What a nanobody needs to hold UPF0235 protein COA94_00010

The target is UPF0235 protein COA94_00010 from Rickettsiales bacterium; the sequence shown may be one domain of it. Target: MPKIALKVKAGARQNSINGIIEIDNKPYLKLSIKSSPEKGKANKMIIDFLAKEWGMRKSDLTIISGKTSQYKILHIKEP

The binder is a nanobody of 113 residues, numbered sequentially along the chain. Positions 27 to 33 discussed here belong to CDR1, 50 to 58 to CDR2 and 98 to 101 to CDR3. Starting design: QVQLQESGGGLVQAGGSLRLSCAASGNTYYFILMGWYRQAPGKEREFVAAIAGRGTTLYADSVKGRFTISRDNAKNTVYLQMNSLKPEDTAVYYCASGVDTYWGQGTQVTVSS

Predicted complex (target, then binder):
């Protein structure tokens, strides 16, 4: 069951996937997100953006940790 | 469960090319995001490349322009084409699903000068 660690820069000019960085031997997917860092706005935009980029349903993606932090854990639901 | 099997490693001269394959079996939902990492002796594992199900690709700066990741969804297989190989590319290369969720056994790539 995939969990993906994210490092999120809110307030960017465009949504983008910027690469992967390792922090303490754990890989984080680097994201830029247009929305402000307010938890409800950025988190929704992250899910909308990644669902579109990965060809998934939004309902299969959930931020389960770090909802108010730049360091988040994304859970990808198994069908 | 998912199982990942790397192949295609070997010994190659600097400037040469290799193509790595990662065949995946089991729950195909985990193939949404697939990638390659490498670990040289005495060093930490580092990211190389990743590809999403819709074909979006990511590369480490050290391999950009030399390596190409691709996928064949019908075969559940991810490929890493490695061109212009350098001795510093010598490492065990691992296939991974979901960035860091499932790992293969690794395949050795050795680049001689």
């Amino acid at each position: 069951m995939p969990k993906i660690a994210l490092k999120v820069k809110a307030g960017a000019r465009q949504n983008s996937i910027n690469g992967i960085i390792e922090i303490d031997n754990k890989p984080y997917l680097k994201l830029s997100i247009k929305s402000s860092p307010e938890k409800g706005k950025a988190n929704k935009m992250i899910i909308d953006f990644l669902a579109k980029e990965w060809g998934m349903r939004k309902s299969d993606l959930t931020i389960i940790s770090g909802k108010t932090s730049q360091y988040k854990i994304l859970h990808i639901k198994e069908p | 469960q998912v199982q990942l099997q790397e192949s295609g490693g070997g010994l190659v001269q600097a400037g040469g090319s290799l193509r790595l394959s990662c065949a995946a079996s089991g729950n195909t939902y985990y193939f949404i995001l697939m990638g390659w990492y490498r670990q040289a002796p005495g060093k930490e594992r580092e990211f190389v490349a990743a590809i999403a199900g819709r074909g979006t690709t990511l590369y480490a700066d050290s391999v950009k322009g030399r390596f190409t990741i691709s996928r064949d969804n019908a075969k559940n297989t991810v490929y890493l084409q490695m061109n212009s190989l350098k001795p510093e590319d010598t490492a065990v290369y691992y296939c991974a699903s979901g960035v860091d969720t499932y790992w293969g056994q690794g395949t050795q790539v050795t680049v001689s000068s």

How the starting design sits on the target is uncertain: its modelled pose is not dependable, so no contact can be named for it. It serves as the first baseline. A variant predicted to bind better replaces the baseline; any other is set aside. Structures here are computed, and each verdict on binding comes from a computed score of the interface, not from a measurement.

Problem: How does p.Tyr29Leu/p.Ala52Met/p.Arg54Lys/p.Val99Gly look for binding?

Solution: Promising: binding is predicted to improve by a large margin, and this variant becomes the baseline. The pose is now clear enough to read. Leu29 packs on the target's Pro2, Ile76 and Glu78, Met52 on its Ile17 and Trp54, and Lys54 on its Glu53. Gly99 makes only slight contact with the target's Ile4. Nonpolar side chains at 29 and 52 probably suit this largely nonpolar surface, but the four substitutions came together and cannot be ranked.

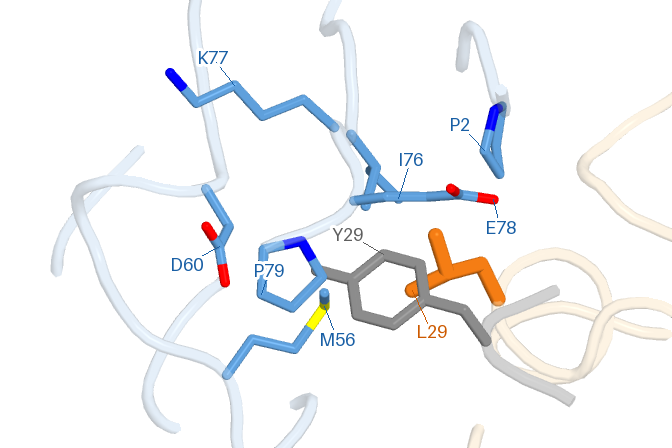
Close-up of p.Tyr29Leu, with the old side chain in gray, the new one in orange and target residues including Pro2, Ile76 and Glu78 in blue. These views use one predicted model apiece and draw its polar contacts as dashes; the text counts only contacts that most of the models share.

Problem: Is the p.Asn27His/p.Tyr30Ser/p.Asp100Leu variant a stronger binder than the baseline?

Solution: No, it is predicted to be far weaker, and the baseline stays. His27 keeps the hydrogen bond that Asn27 makes to the target's Glu78. Tyr30 had packed on the target's Met1 and Pro2 and hydrogen-bonded to the backbone of Met1; Ser30 holds nothing steadily. Leu100 still packs on the target's Pro27, but Asp100's salt bridge with Lys26 is gone, as expected when a charged side chain becomes a nonpolar one. Contacts made by the binder's Leu29, Arg45 and Phe47 are lost too, so the blame is shared.

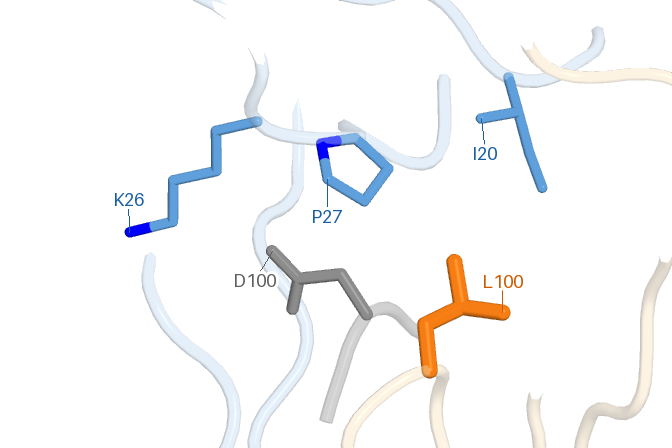
Close-up of p.Asp100Leu, with the target's Ile20, Lys26 and Pro27.

Problem: Thinking about p.Gly53Ser/p.Lys54Arg for the binder. Worth it?

Solution: Probably not; binding is predicted to fall sharply, so the baseline is kept. In the baseline, Gly53 has no steady contact and Lys54 packs on the target's Glu53. The variant's own pose is too uncertain to show what replaces this. Arginine keeps the positive charge, so loss of charge is not the explanation, and the contacts offer no other.

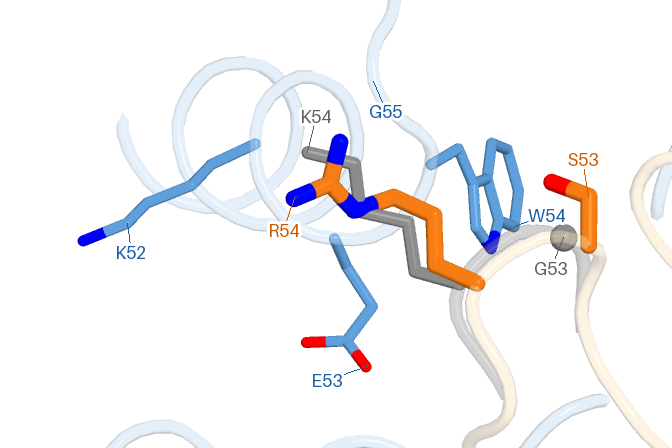
Close-up of p.Gly53Ser/p.Lys54Arg, the variant laid onto the earlier design's pose, with the target's Lys52, Glu53, Trp54 and Gly55.

Problem: Does p.Tyr30Gly/p.Met52Phe/p.Gly98Leu reduce the binder's affinity for the target?

Solution: Yes, the prediction is a large reduction, and the baseline is unchanged. Some contacts actually grow: Phe52 keeps the target's Ile17 and Trp54 and adds its Leu29, Leu98 packs on Ile20, and the binder's Leu33 reaches Trp54. Against that, everything Tyr30 held at the target's Met1 and Pro2 disappears, probably because glycine has no side chain to replace it. Framework residues Tyr37 and Arg45 also lose contacts. More packing in one place does not guarantee a better predicted interface.

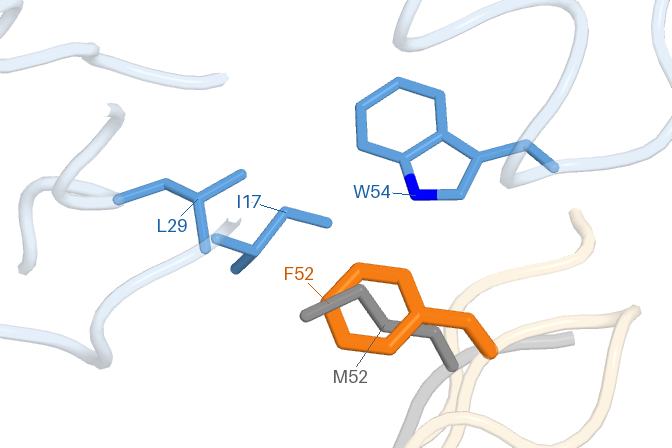
Close-up of p.Met52Phe, with the target's Ile17, Leu29 and Trp54.

Problem: How does p.Ile32Lys/p.Leu33Gly/p.Thr56Asp/p.Asp100Arg look for binding?

Solution: Poor; binding is predicted to deteriorate greatly, and the baseline remains. There, Ile32 packs on the target's Trp54 and Met56, Leu33 on its Ile4, Thr56 hydrogen-bonds to its Glu53, and Asp100 pairs with its Lys26. None of the replacements can be placed reliably. Arg100 swaps a charge that attracts Lys26 for one that repels it, a likely contributor, though the other three changes are entangled with it.

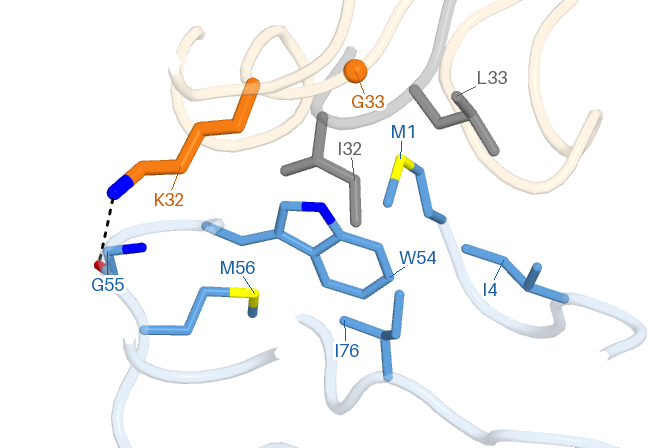
Close-up of p.Ile32Lys/p.Leu33Gly, with target residues including Ile4, Trp54, Met56 and Ile76.

Problem: Is the p.Tyr30Arg/p.Ile32Met variant a stronger binder than the baseline?

Solution: No, it is expected to be much weaker, and it is not carried forward. Tyr30's contacts with the target's Met1 and Pro2, and Ile32's with Trp54 and Met56, are what the baseline puts at stake. The variant's pose is unreliable, so the fate of each is unknown. Arg30 trades an aromatic ring for a flexible charged chain, which may suit Pro2 less well; Met32 stays nonpolar, and its share cannot be separated.

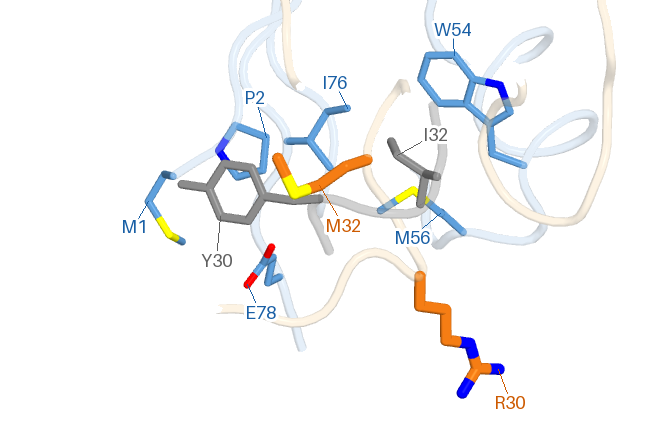
Close-up of p.Tyr30Arg/p.Ile32Met, with target residues including Met1, Pro2, Trp54 and Met56.

Problem: Thinking about p.Thr28Ser/p.Gly99Val for the binder. Worth it?

Solution: Probably, yes. A clear gain in binding is predicted, and this variant becomes the new baseline. Position 28 has no steady contact before or after. At 99, where glycine hardly met the target's Ile4, valine packs on both Ile4 and Pro2, plausibly because it supplies a nonpolar side chain that glycine lacks. Nearby, Ile32 now packs on Ile4, Tyr37 on Ile20 and Asp100 on Pro2. Tyr30 gives up Met1 but keeps Pro2, and Ile32 leaves Met56.

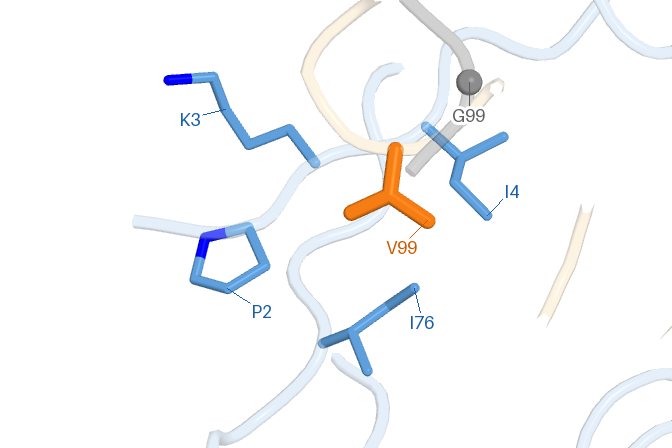
Close-up of p.Gly99Val, with the target's Pro2, Lys3, Ile4 and Ile76.

Problem: Does p.Leu29Phe/p.Val99Glu/p.Asp100Ile reduce the binder's affinity for the target?

Solution: Yes, a steep reduction is predicted, and the baseline holds. In it, Leu29 packs on the target's Pro2, Ile76 and Glu78, and Val99 on Pro2 and Ile4. Asp100 packs on Pro2 and hydrogen-bonds to the backbone of Lys3 through both its side chain and its own backbone. No trustworthy pose shows what the new residues do. Glu99 would bring a charge to a nonpolar patch, a probable cost, but the three substitutions are not separated.

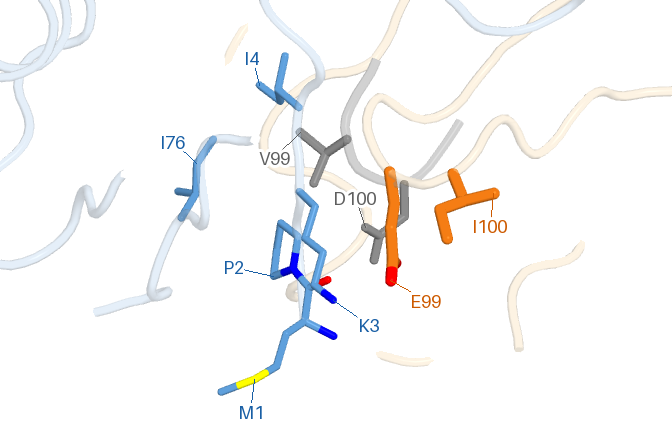
Close-up of p.Val99Glu/p.Asp100Ile, with target residues including Pro2, Lys3 and Ile4.

Problem: How does p.Tyr30Asn/p.Ile32Leu/p.Thr56Glu look for binding?

Solution: Poor; binding is predicted to drop a long way, and the baseline stays in place. The pose shifts. Asn30 only grazes the target's Pro2, where Tyr30 packed; Leu32 keeps Trp54 but loses Ile4. Thr56's hydrogen bond to the target's Glu53 gives way to faint contact with Gly19 and Ile20, perhaps because Glu56 and Glu53 carry like charges. The binder's Phe47 gains contacts with Glu22 and Asn25, while Leu29 and Tyr37 lose some of theirs.

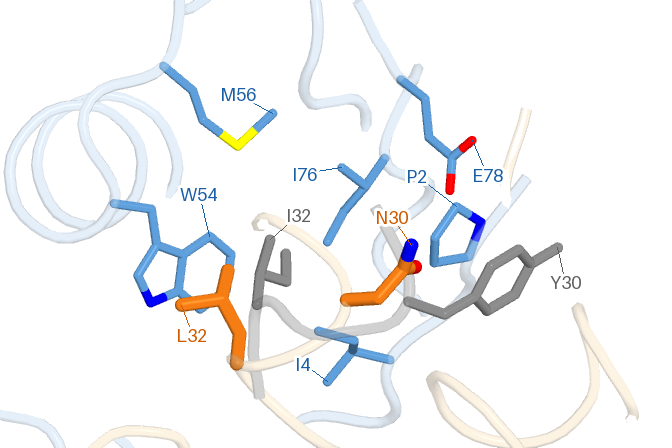
Close-up of p.Tyr30Asn/p.Ile32Leu, with target residues including Pro2, Ile4, Trp54 and Met56.

Problem: Is the p.Leu29Tyr/p.Met52Ala/p.Lys54Arg variant a stronger binder than the baseline?

Solution: No, the prediction is much weaker binding, and the baseline does not change. Leu29 had covered the target's Pro2, Ile76 and Glu78, Met52 its Ile17 and Trp54, and Lys54 its Glu53, Trp54 and Gly55. The new pose cannot be trusted in detail. Ala52 is much smaller than methionine and probably fills less of the space against Ile17 and Trp54, but the other two changes may matter as much.

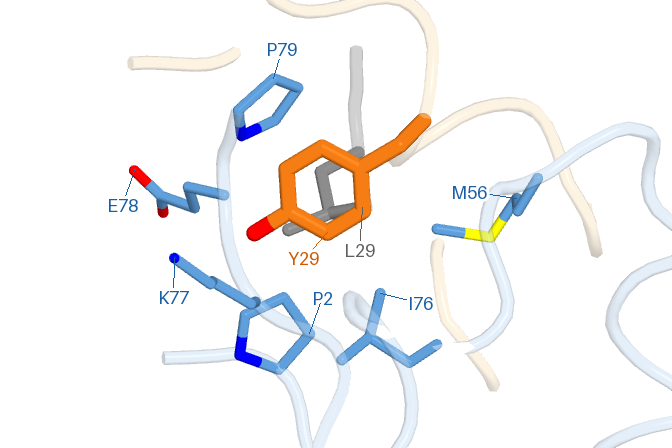
Close-up of p.Leu29Tyr, with target residues including Pro2, Ile76 and Glu78.

Problem: Thinking about p.Asn27Tyr/p.Thr56Lys/p.Leu58Trp for the binder. Worth it?

Solution: Probably not; a large fall in binding is predicted, and the baseline survives. Locally, some things look good: Tyr27 packs on the target's Glu78, which Asn27 had only brushed, and Trp58 keeps Leu58's packing on Ile17 and Gly19. Yet Lys56 loses Thr56's hydrogen bond to Glu53, and the whole pose shifts, possibly to accommodate the bulk of Trp58. The binder's Leu29 loses Pro2, Ile76 and Glu78 together, outweighing new contacts from Met52 and Val99.

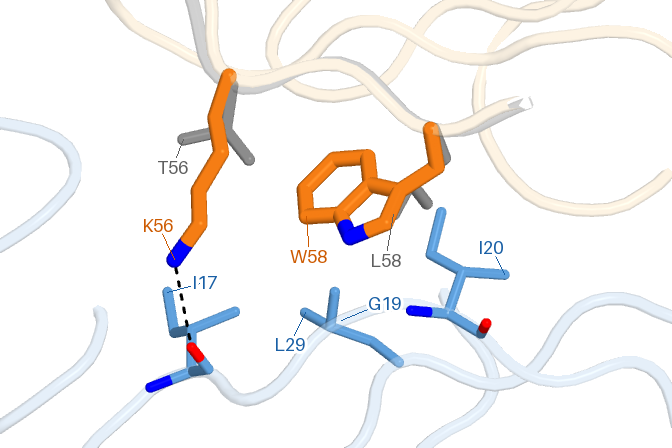
Close-up of p.Thr56Lys/p.Leu58Trp, the old binder laid onto the new pose, with the target's Ile17, Gly19, Ile20 and Leu29.

Problem: Does p.Ile32Val/p.Met52Ile reduce the binder's affinity for the target?

Solution: Yes, by a wide margin in the prediction, so the baseline is retained. Ile32 packs on the target's Ile4 and Trp54, and Met52 on its Ile17 and Trp54. Both replacements are nonpolar, so polarity is not the issue. Without a dependable pose, the contacts do not explain why such mild changes cost so much.

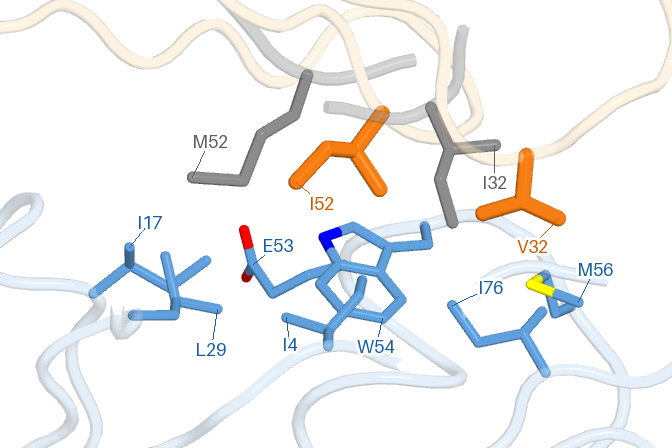
Close-up of p.Ile32Val/p.Met52Ile, with target residues including Ile4, Ile17, Trp54 and Met56.

Problem: How does p.Asn27Leu/p.Leu29Arg/p.Leu58Tyr look for binding?

Solution: Poor; binding is predicted to deteriorate heavily, and the baseline stands. Tyr58 still packs on the target's Ile17 and Gly19, but Leu27 and Arg29 hold nothing steadily. Arg29 gives up Pro2, Ile76 and Glu78, probably because a charged chain is a poor match for the nonpolar part of that site. The pose shifts as well: Ile32 exchanges Ile4 for Met56, Tyr37 loses Ile20, and Met52 loses Ile17.

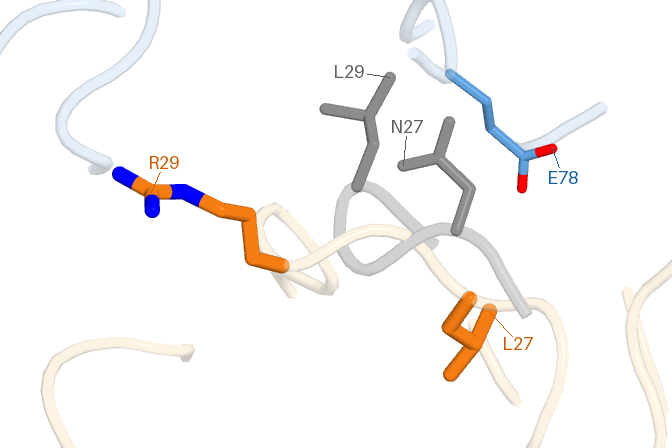
Close-up of p.Asn27Leu/p.Leu29Arg, the old binder laid onto the new pose, with the target's Glu78.

Problem: Is the p.Leu29Glu/p.Met52Tyr/p.Asp100Lys variant a stronger binder than the baseline?

Solution: No, it is modelled as far weaker, and the baseline is untouched. The substitutions fall on three well-used positions: Leu29 at the target's Pro2, Ile76 and Glu78, Met52 at Ile17 and Trp54, and Asp100 at Pro2 and Lys3. Their new contacts cannot be read with confidence. Glu29 would place a negative charge near the target's Glu78, which likely hurts, though nothing isolates it from the rest.

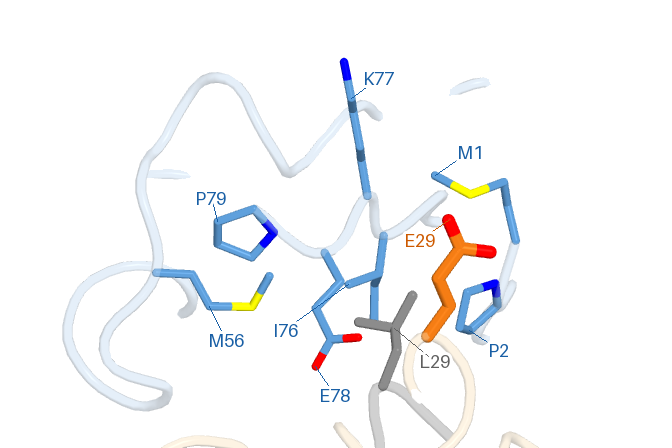
Close-up of p.Leu29Glu, with target residues including Pro2, Ile76, Lys77 and Glu78.

Problem: Thinking about p.Leu33Tyr/p.Ala50Lys/p.Asp100Glu/p.Thr101Asn for the binder. Worth it?

Solution: Probably not; binding is predicted to fall by a large amount, and the baseline carries on. There, Leu33 packs on the target's Ile4 and Leu29, Ala50 lightly touches Ile20, Asp100 engages Pro2 and Lys3, and Thr101 packs on Pro27. The variant gives no reliable pose. Glu100 preserves the negative charge, so charge loss at 100 is not the cause. Lys50 brings bulk and charge beside Ile20, one possible reason among four changes.

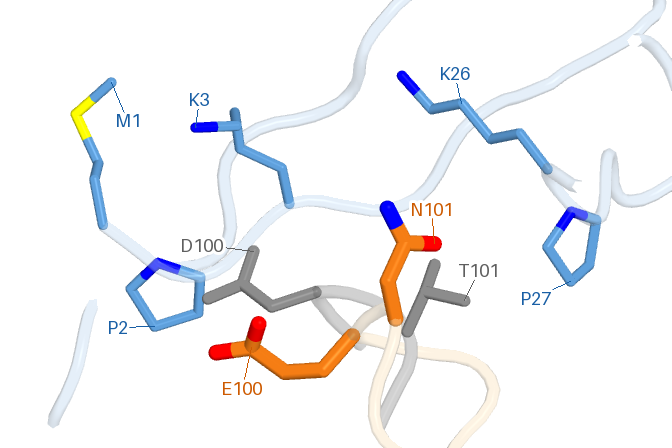
Close-up of p.Asp100Glu/p.Thr101Asn, the variant laid onto the earlier design's pose, with target residues including Pro2, Lys3, Lys26 and Pro27.

Problem: Does p.Leu29Ile/p.Gly53Ser/p.Lys54Arg reduce the binder's affinity for the target?

Solution: No, it is predicted to raise it clearly, and this variant becomes the baseline. Ile29 keeps all three of Leu29's contacts. Ser53 gains a hydrogen bond to the backbone of the target's Trp54, a plausible benefit of a polar side chain where glycine had none. Arg54 hydrogen-bonds to the backbone of Lys52 and still packs on Glu53 and Trp54, though not Gly55. Ile32 trades Ile4 for Met56, and Met52 adds the target's Leu29. Ser53 and Arg54 together scored far worse on an earlier baseline, so their value seems to depend on the surroundings.

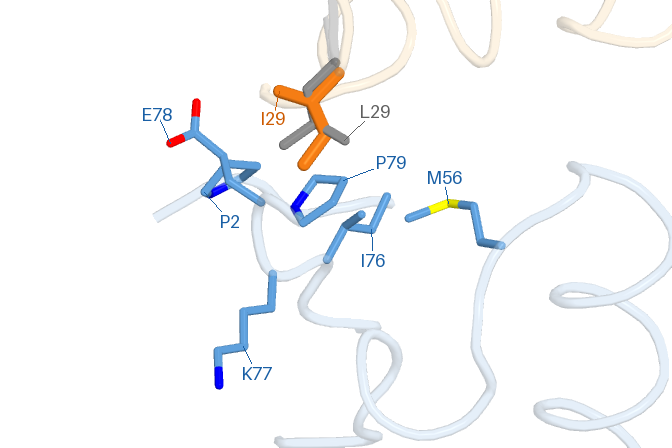
Close-up of p.Leu29Ile, with target residues including Pro2, Ile76 and Glu78.

This last variant is the overall best, predicted to bind far better than the starting design. It differs from the start at positions 28, 29, 52 and 53; Arg54 and Val99 are back to their original residues. Final design: QVQLQESGGGLVQAGGSLRLSCAASGNSIYFILMGWYRQAPGKEREFVAAIMSRGTTLYADSVKGRFTISRDNAKNTVYLQMNSLKPEDTAVYYCASGVDTYWGQGTQVTVSS

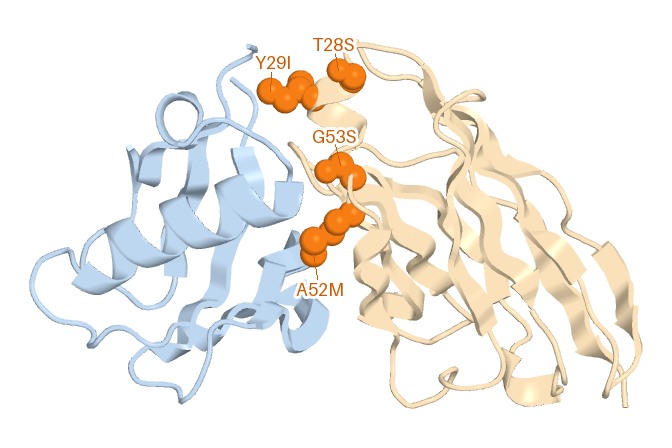
The whole final complex, target in pale blue and binder in pale orange, with the side chains that differ from the start as orange spheres.

What does this target want from a binder? The predictions favor a nonpolar surface with a few well-placed polar contacts. At 29, leucine and isoleucine both serve against the target's Pro2, Ile76 and Glu78; variants with tyrosine, phenylalanine, arginine or glutamate there all fare badly, though always alongside other changes. Tyr30 on Pro2, Ile32 on Trp54, Met56 and Ile76, and Met52 on Ile17, Leu29 and Trp54 are best left alone, since every variant replacing one of them in a readable baseline is predicted to be far weaker. Val99 suits Pro2 and Ile4 better than glycine appears to, and glutamate is a risk.

Polar contacts count where they have a partner. Asp100 meets Lys3, and none of its replacements, even glutamate, appears in a successful variant. Thr56 bonds to Glu53, and charged residues there go with losses. Arg45 in the framework forms a salt bridge with Glu22. Ser53 and Arg54 help in the final setting but not in an earlier one, so they should be judged in context.

The predictions advise against putting charge on the nonpolar patches, and against bulk at 58 that keeps its local packing while the pose moves. Because nearly every variant mixes several substitutions, these are leanings, not proofs, and whether the final design truly binds remains unknown.